# Side-chain edits in an antibody Fv against YhbY

The target was the bacterial ribosome assembly RNA-binding protein YhbY.

Target sequence: MAMTALTGKQRRYLRGLGNELTPVVMIGRNGLSGTVLRTLADAFNNAELVKVKLQDGFDGVRYDVAEELAQNVSAQLVHVLGKTILLYRRHLEKPKIILP

Starting Fv, numbered sequentially along each chain: VH: QVQLVQSGAEVKKPGASVKVSCKGSGYTFTDYHMHWVRQAPGQRLEWIGEREPGRGKTYYNQKFKGRVTLTVDISASTAYMELSSLRSEDTAVYYCARDMDDESLNYYLDVWGQGTLVTVSS VL: DVVMTQSPLSLPVTPGEPASISCRSSQSLLARSGKIRLNWYLQKPGQSPQLLIYGASNRFSGVPDRFSGSGSGTDFTLKISRVEAEDVGVYYCMQDLSLPDTFGQGTKVEIK

In silico complex, binder last:
């Protein structure tokens, strides 16, 4: 099932909401793991917008891991900036974030 | 209509600090990250760092870590760069620039402030 | 840090003639997604920088079509098909794939 791409306006809106979020998923030297993906999937059970932090030991390409994360949990990539990645996944039954 | 307006030129002595402001208008300030870039006379552009608005993270070029602080005042839609322990080689024009993204996840600095000349002389 | 190297550093041109500016990075700027993290900025005399090209080849809104960008990996080119008087200034390439963001030395384009 293909998700509708976020517009630039929608991504900017989500970035604004994300500025107050604390990262709840961390990626370090070992990169993307099953544990990371499980933690991320669990985070989306309780939120539609999740921030991931790349720790100092991370040595991959931040843009590549961001797209890989999004694909693995069926989320949409909102933003990659610095060592943070912001992901959005709409809750199908009870969406809380109203996109412009 | 989107604008970044910076504070005026500063003349400082070595060892002092300077704080440059950058007020954004015509857009939702918290939707964008702010970058700071400087240019010493006759030199290339040099990235200083970036700041997420709100309680977000600041990322510094290691060259400046320990001497630079990037902050924001969301209620005033204003970003600030403070550089301490000034030296003559810190004489430069300091720019703020907004981080823009588009539908294809391209990121670029689309709007720049007019620049603030900081002169460090004894 | 990713080192960005431009050539030439000075480029006198005759109005109406083409111009070409090279930029080389010390490591690939190509992400696995196919996106290229290379941007071009122009700083006209007395002005702040302005965006011309993003993603190596995409013209920013309002940029004339005489400007074009190409390249991938580590070698990039900005071309001006016919230089006009308002094109004078210093052209910078910039990468944002790897922190810190870094700029090339600049290429000063001027009318001879």
């Amino acid at each position: 099932m293909a998700m509708t791409a976020l517009t630039g306006k929608q991504r900017r809106y989500l970035r604004g909401l994300g500025n107050e979020l604390t990262p709840v998923v961390m990626i370090g030297r070992n990169g993307l793991s099953g544990t990371v993906l499980r933690t991320l999937a669990d985070a989306f059970n309780n939120a539609e917008l999740v921030k991931v932090k790349l720790q100092d030991g991370f040595d991959g390409v931040r843009y590549d891991v961001a797209e890989e994360l999004a694909q693995n949990v069926s989320a949409q990539l909102v933003h990659v900036l610095g060592k943070t990645i912001l992901l959005y996944r709409r809750h199908l039954e009870k969406p809380k974030i109203i996109l412009p | 209509q989107v604008q970044l307006v910076q504070s005026g030129a500063e003349v400082k002595k070595p060892g002092a600090s300077v704080k440059v402001s950058c007020k954004g208008s015509g857009y939702t300030f918290t939707d964008y990250h702010m970058h700071w870039v400087r240019q010493a006379p006759g030199q290339r552009l040099e990235w200083i760092g970036e700041r997420e608005p709100g309680r977000g993270k600041t990322y510094y070029n290691q060259k400046f870590k320990g001497r630079v602080t990037l902050t924001v005042d969301i209620s005033a839609s204003t970003a600030y760069m403070e550089l301490s322990s000034l030296r003559s080689e810190d004489t430069a024009v300091y720019y703020c620039a907004r981080d823009m993204d588009d539908e294809s996840l391209n990121y670029y600095l689309d709007v720049w402030g007019q620049g603030t000349l900081v002169t460090v002389s004894s | 840090d990713v080192v960005m190297t431009q050539s030439p550093l000075s480029l006198p041109v005759t109005p109406g003639e083409p111009a070409s500016i090279s930029c080389r990075s010390s490591q690939s700027l190509l992400a696995r997604s196919g996106k290229i993290r290379l941007n071009w900025y122009l700083q006209k005399p007395g002005q702040s920088p302005q965006l011309l090209i993003y993603g190596a080849s995409n013209r920013f809104s309002g940029v004339p079509d005489r400007f074009s960008g190409s390249g991938s990996g580590t070698d990039f080119t900005l071309k001006i098909s016919r230089v006009e008087a308002e094109d004078v200034g210093v052209y910078y390439c910039m990468q944002d794939l790897s922190l810190p963001d870094t700029f090339g030395q600049g290429t000063k384009v001027e009318i001879k």

All structures and changes in binding were computed, not measured.

## Candidate 1: heavy R55L/K57V

According to the prediction, the heavy R55L/K57V variant bound better than the starting design, which had no reliable pose. In CDR-H2, heavy Leu55 now packed against target Glu20, and heavy Val57 against target Thr84. Nonpolar side chains may have suited this surface better than long cations, although neither edit was tried alone. Both were kept.

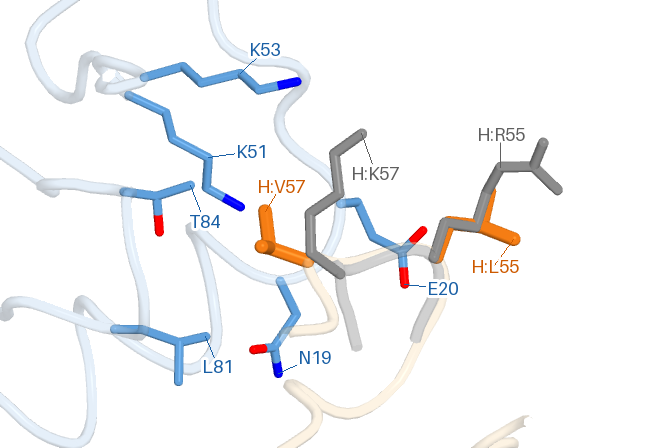
Heavy R55L/K57V near target Glu20 and Thr84, with old side chains gray, new ones orange and target residues blue. These views use one predicted model apiece and draw its polar contacts as dashes; some don't hold up in repeat predictions, and the text doesn't count them.

## Candidate 2: heavy L105G

Heavy L105G was flagged for a predicted loss of affinity against the best design so far. In CDR-H3, heavy Leu105 had rested against target Arg11, which glycine scarcely reached. Lost packing and a more flexible backbone were plausible costs, and leucine stayed.

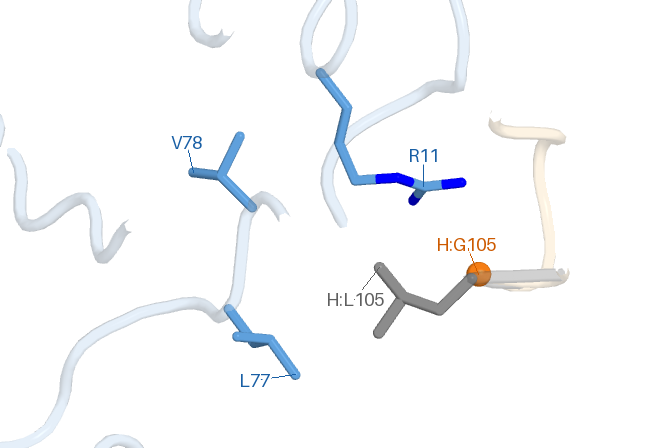
Heavy L105G beside target Arg11, Leu77 and Val78.

## Candidate 3: heavy E50I

If tested, heavy E50I was expected to come out about level with the best design so far. Isoleucine preserved this CDR-H2 position's packing on target Leu81 but could not hydrogen-bond to the target Gly82 backbone. Elsewhere, one hydrogen bond formed and another broke. The edit was not retained.

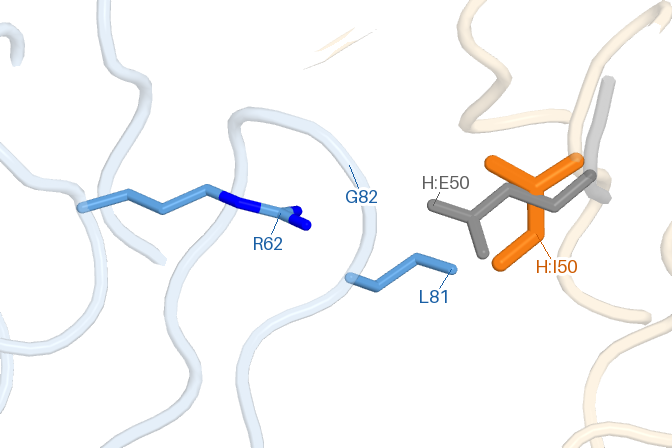
Heavy E50I beside target Arg62, Leu81 and Gly82.

## Candidate 4: heavy H33D

What heavy H33D did was boost predicted binding. Like histidine, the CDR-H1 aspartate packed against target His79 and Leu81 and hydrogen-bonded to the former. It also turned simple packing on target Arg15 into a salt bridge, the likely source of the gain. The edit was carried forward.

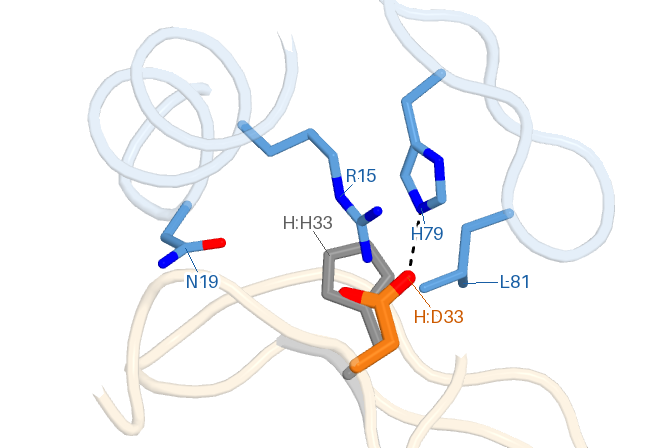
Heavy H33D among target Arg15, His79 and Leu81.

## Candidate 5: heavy L105G/light R32G

The model indicated that heavy L105G/light R32G likely diminished binding greatly. Heavy Leu105 had packed against target Arg11 and Leu77, while light Arg32, in CDR-L1, held target Asp64 through packing, a salt bridge and a backbone hydrogen bond. With both side chains removed, no dependable pose emerged. The pair was dropped, and the light edit's own share remained unknown.

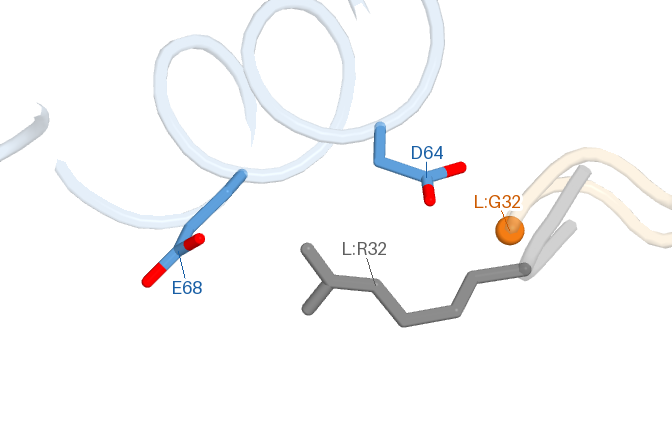
Light R32G near target Asp64 and Glu68.

## Candidate 6: heavy L105D/light R32S

For heavy L105D/light R32S, the computed verdict was a large loss. The Fv could not be placed reliably, leaving no new contacts to interpret. Aspartate may have been unwelcome beside nonpolar target Leu77, and serine could not replace a salt bridge to target Asp64. Neither edit was kept.

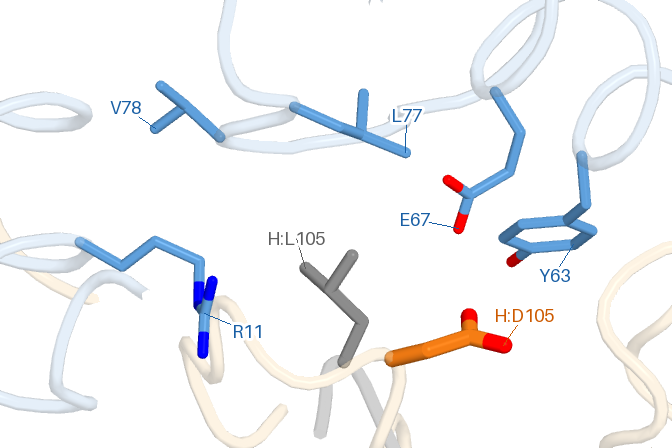
Heavy L105D, with the variant laid onto the earlier pose, near target Arg11, Glu67 and Leu77.

## Candidate 7: heavy L55N

The prediction had heavy L55N binding worse than the best design so far. Leucine had packed on target Glu20, whereas the similarly sized but polar asparagine only grazed target Asn19 and Glu20. New contacts elsewhere apparently did not make up for those lost, and leucine remained.

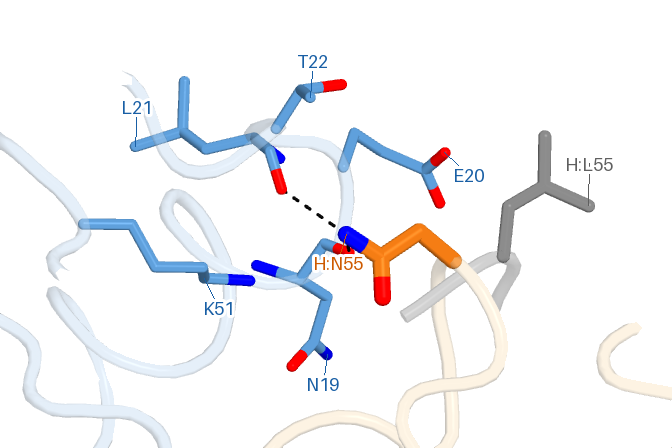
Heavy L55N near target Asn19, Glu20 and Lys51.

## Candidate 8: heavy D101E

Heavy D101E drew a flag for lower predicted affinity. In CDR-H3, heavy Asp101 had formed salt bridges with target Arg11 and Arg15, but glutamate engaged only the latter. Heavy Asp102 and Glu103 also lost their backbone hydrogen bonds to target Arg11. One extra methylene seemed to misplace the charge, so aspartate stayed.

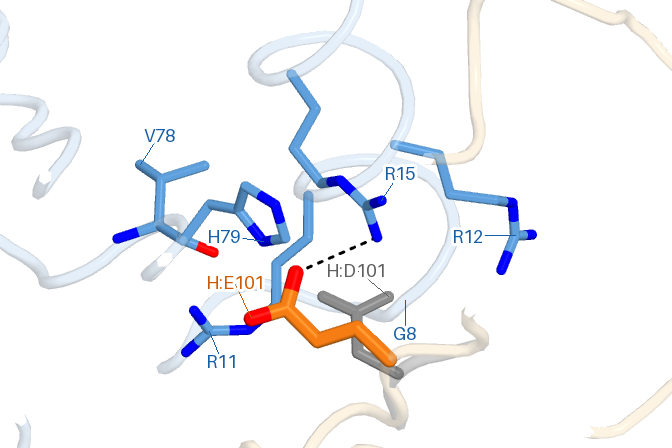
Heavy D101E among target Arg11, Arg12 and Arg15.

## Candidate 9: light A31L

In a test, light A31L was expected to finish ahead of the best design so far. The CDR-L1 alanine had only brushed target Asp64, while leucine reached target Tyr63. Packing against that aromatic residue probably outweighed the losses, which included the salt bridge from light Arg32 to target Asp64. The edit was adopted.

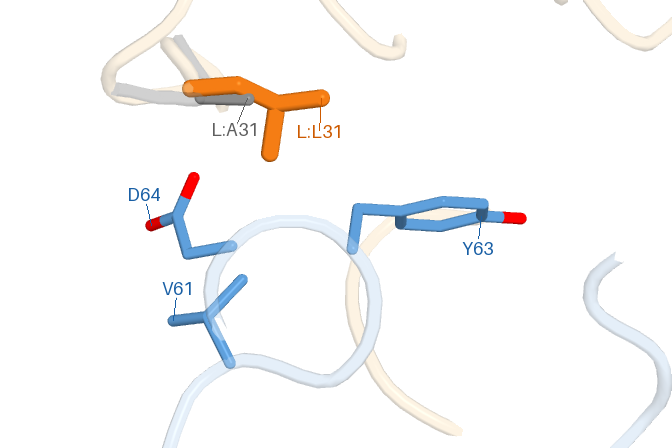
Light A31L beside target Val61, Tyr63 and Asp64.

## Candidate 10: light L99F

The effect of light L99F was to reduce predicted binding sharply. In CDR-L3, light Leu99 had nestled against target Arg62, Gly82 and Lys83. Phenylalanine, though larger, hardly met them, suggesting that its rigid ring did not fit the site. The edit was discarded.

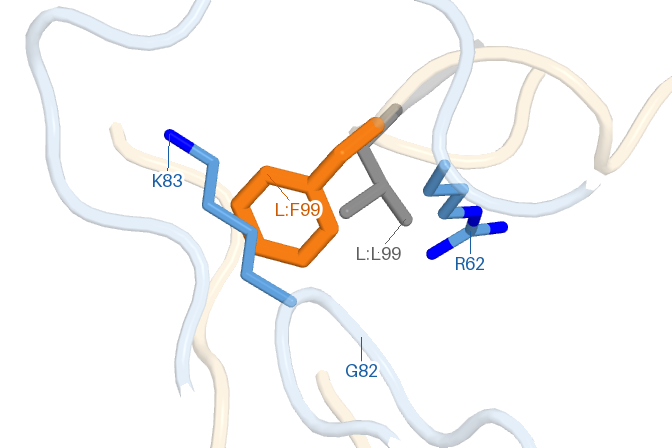
Light L99F beside target Arg62, Gly82 and Lys83.

## Candidate 11: heavy L105K

By the model's account, heavy L105K likely had little effect on binding. Lysine kept the packing on target Arg11 and exchanged contact with target Leu77 for a salt bridge to target Glu67. Heavy Tyr107 meanwhile lost hydrogen bonds to target His79 and Val80. Gains and losses seemed to cancel, and leucine was retained.

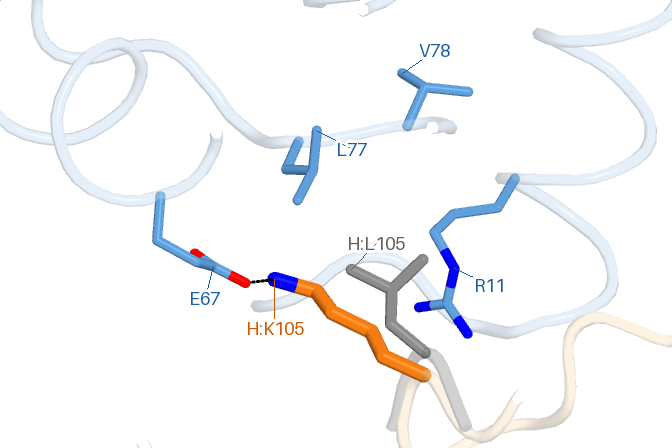
Heavy L105K among target Arg11, Glu67 and Leu77.

## Candidate 12: heavy E52S

The computed verdict on heavy E52S was a gain. The CDR-H2 glutamate had packed on target Asn19 and formed a salt bridge with target Lys51; serine lay against target Leu81 instead. The backbones of heavy Pro53 and Gly54 gained hydrogen bonds to target Asn19, and heavy Leu55 moved from target Glu20 to Gly18. The smaller residue apparently let the loop settle in a way worth more than the salt bridge. It was kept.

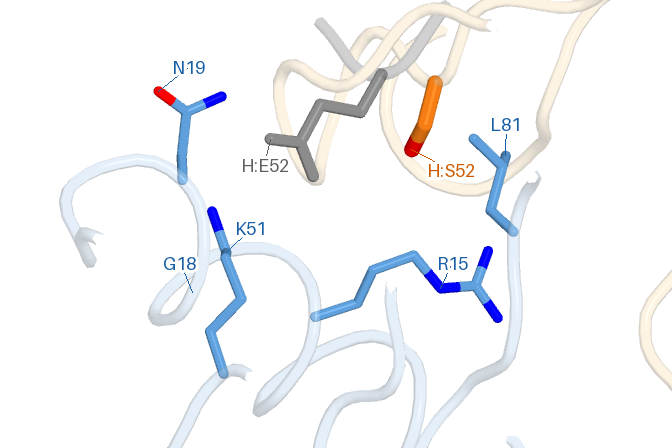
Heavy E52S among target Asn19, Lys51 and Leu81.

## Candidate 13: light L99D

Light L99D was predicted to bind far worse than the best design so far. Aspartate made a salt bridge with target Arg62 but surrendered leucine's packing on target Arg62, Gly82 and Lys83. Charge pairing seemed a poor substitute for nonpolar fit here, and leucine stayed.

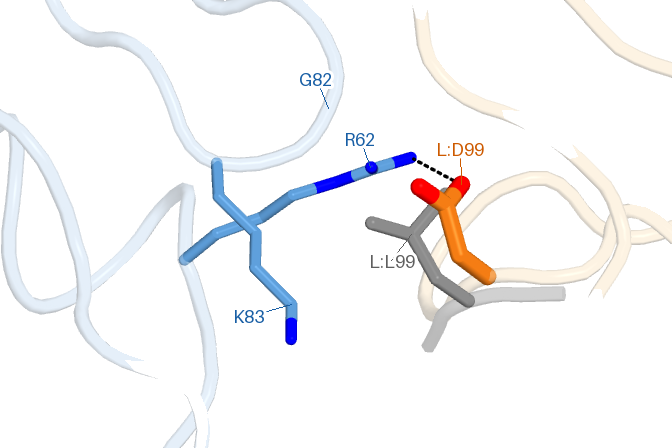
Light L99D beside target Arg62, Gly82 and Lys83.

## Candidate 14: heavy L55A

Heavy L55A was flagged for a drop in modelled affinity. Heavy Leu55 by now packed against target Gly18, Lys51 and Leu86, whereas alanine merely skimmed target Asn19. Both neighbouring backbone hydrogen bonds to that asparagine vanished, suggesting that leucine had helped seat the loop. The edit was set aside.

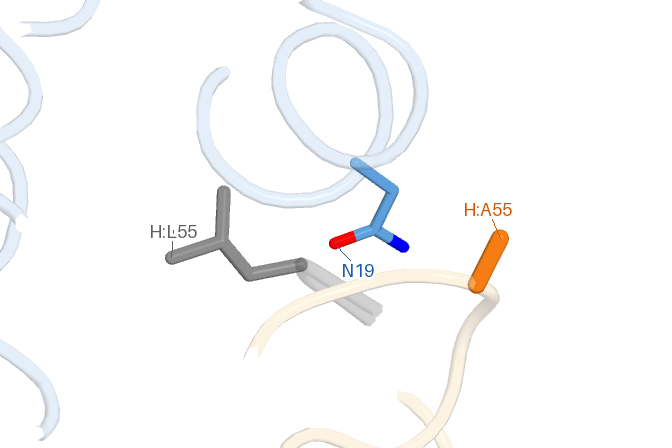
Heavy L55A near target Asn19, with the old binder laid onto the new pose.

## Candidate 15: heavy G56Y

If tested, heavy G56Y was expected to fall far behind the best design so far. The CDR-H2 glycine had made only glancing contact with target Asn19. Tyrosine packed against target Glu20, Leu21 and Thr22, but heavy Pro53 and Gly54 lost their hydrogen bonds to target Asn19. Its bulk probably displaced the loop, and glycine remained.

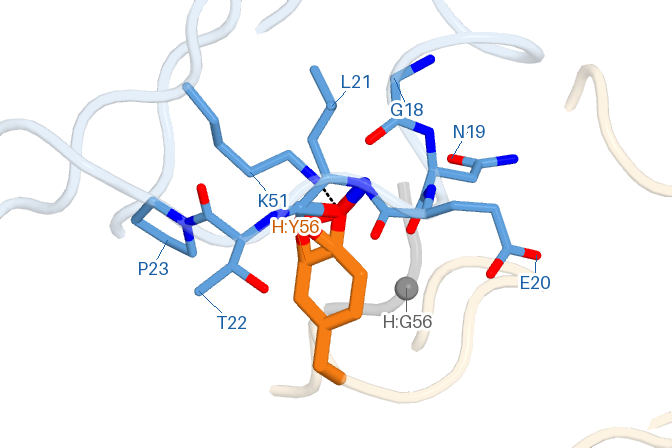
Heavy G56Y near target Glu20, Leu21 and Thr22, with the old binder laid onto the new pose.

## Candidate 16: heavy P53Y

What heavy P53Y did was weaken predicted binding. The position lost its backbone hydrogen bond to target Asn19, and heavy Leu55 shifted from target Gly18 and Lys51 to His79. Proline's constrained ring may have held CDR-H2 in shape. The edit was not kept.

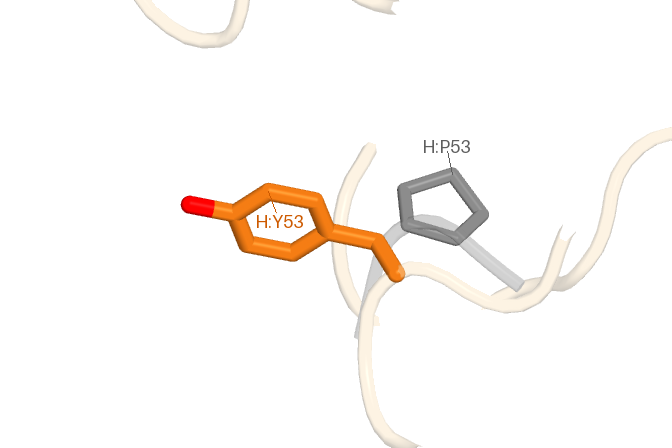
Heavy P53Y, with no target residue near enough to be drawn.

## Candidate 17: heavy L55G

The model suggested that heavy L55G likely diminished binding. Packing on target Gly18, Lys51 and Leu86 gave way to faint contact with target Asn19 and Glu20. As with alanine and asparagine, too little nonpolar surface was the probable cause, and leucine stayed.

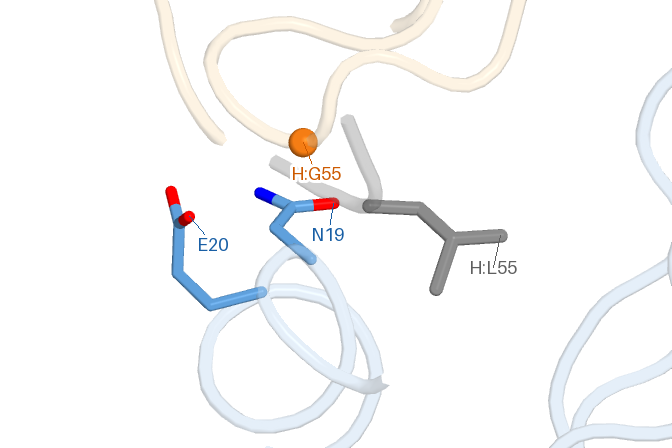
Heavy L55G near target Asn19 and Glu20, with the old binder laid onto the new pose.

## What YhbY wants from a binder

Candidate 12 was the best overall, predicted to bind far better than the start. It carried heavy H33D/E52S/R55L/K57V and light A31L.

Final sequence: VH: QVQLVQSGAEVKKPGASVKVSCKGSGYTFTDYDMHWVRQAPGQRLEWIGERSPGLGVTYYNQKFKGRVTLTVDISASTAYMELSSLRSEDTAVYYCARDMDDESLNYYLDVWGQGTLVTVSS VL: DVVMTQSPLSLPVTPGEPASISCRSSQSLLLRSGKIRLNWYLQKPGQSPQLLIYGASNRFSGVPDRFSGSGSGTDFTLKISRVEAEDVGVYYCMQDLSLPDTFGQGTKVEIK

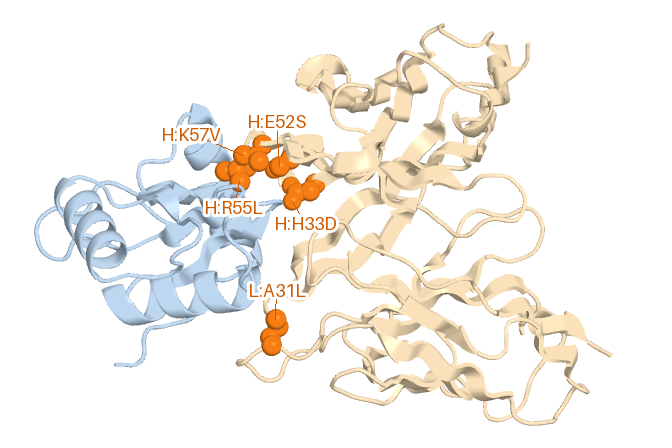
The final complex, with the target pale blue, the binder pale orange and side chains differing from the start as orange spheres.

The predictions favored short acidic side chains facing the target's basic helix: heavy Asp101 between target Arg11 and Arg15, and heavy Asp33, whose final contacts were with target His79 and Leu81. Nearby, heavy position 105 accepted leucine or lysine, both long enough to pack on target Arg11.

They also favored aliphatic packing, with heavy Leu55 on target Gly18, Lys51 and Leu86, light Leu31 on target Tyr63, and light Leu99 on target Arg62, Gly82 and Lys83. Compact heavy Ser52, Pro53 and Gly56 appeared to let the CDR-H2 backbone engage target Asn19. Heavy Val57, heavy Tyr107 and light Arg32 also lined the interface, but none was varied alone.

The predictions disfavored aromatic replacements at heavy 53, heavy 56 and light 99, aspartate at light 99, small or polar residues at heavy 55, a longer acid at heavy 101 and glycine at heavy 105. Shortening heavy Leu105 and light Arg32 together was especially costly. A new salt bridge or a larger side chain was no assurance of better predicted binding when it came at the expense of existing packing or loop fit.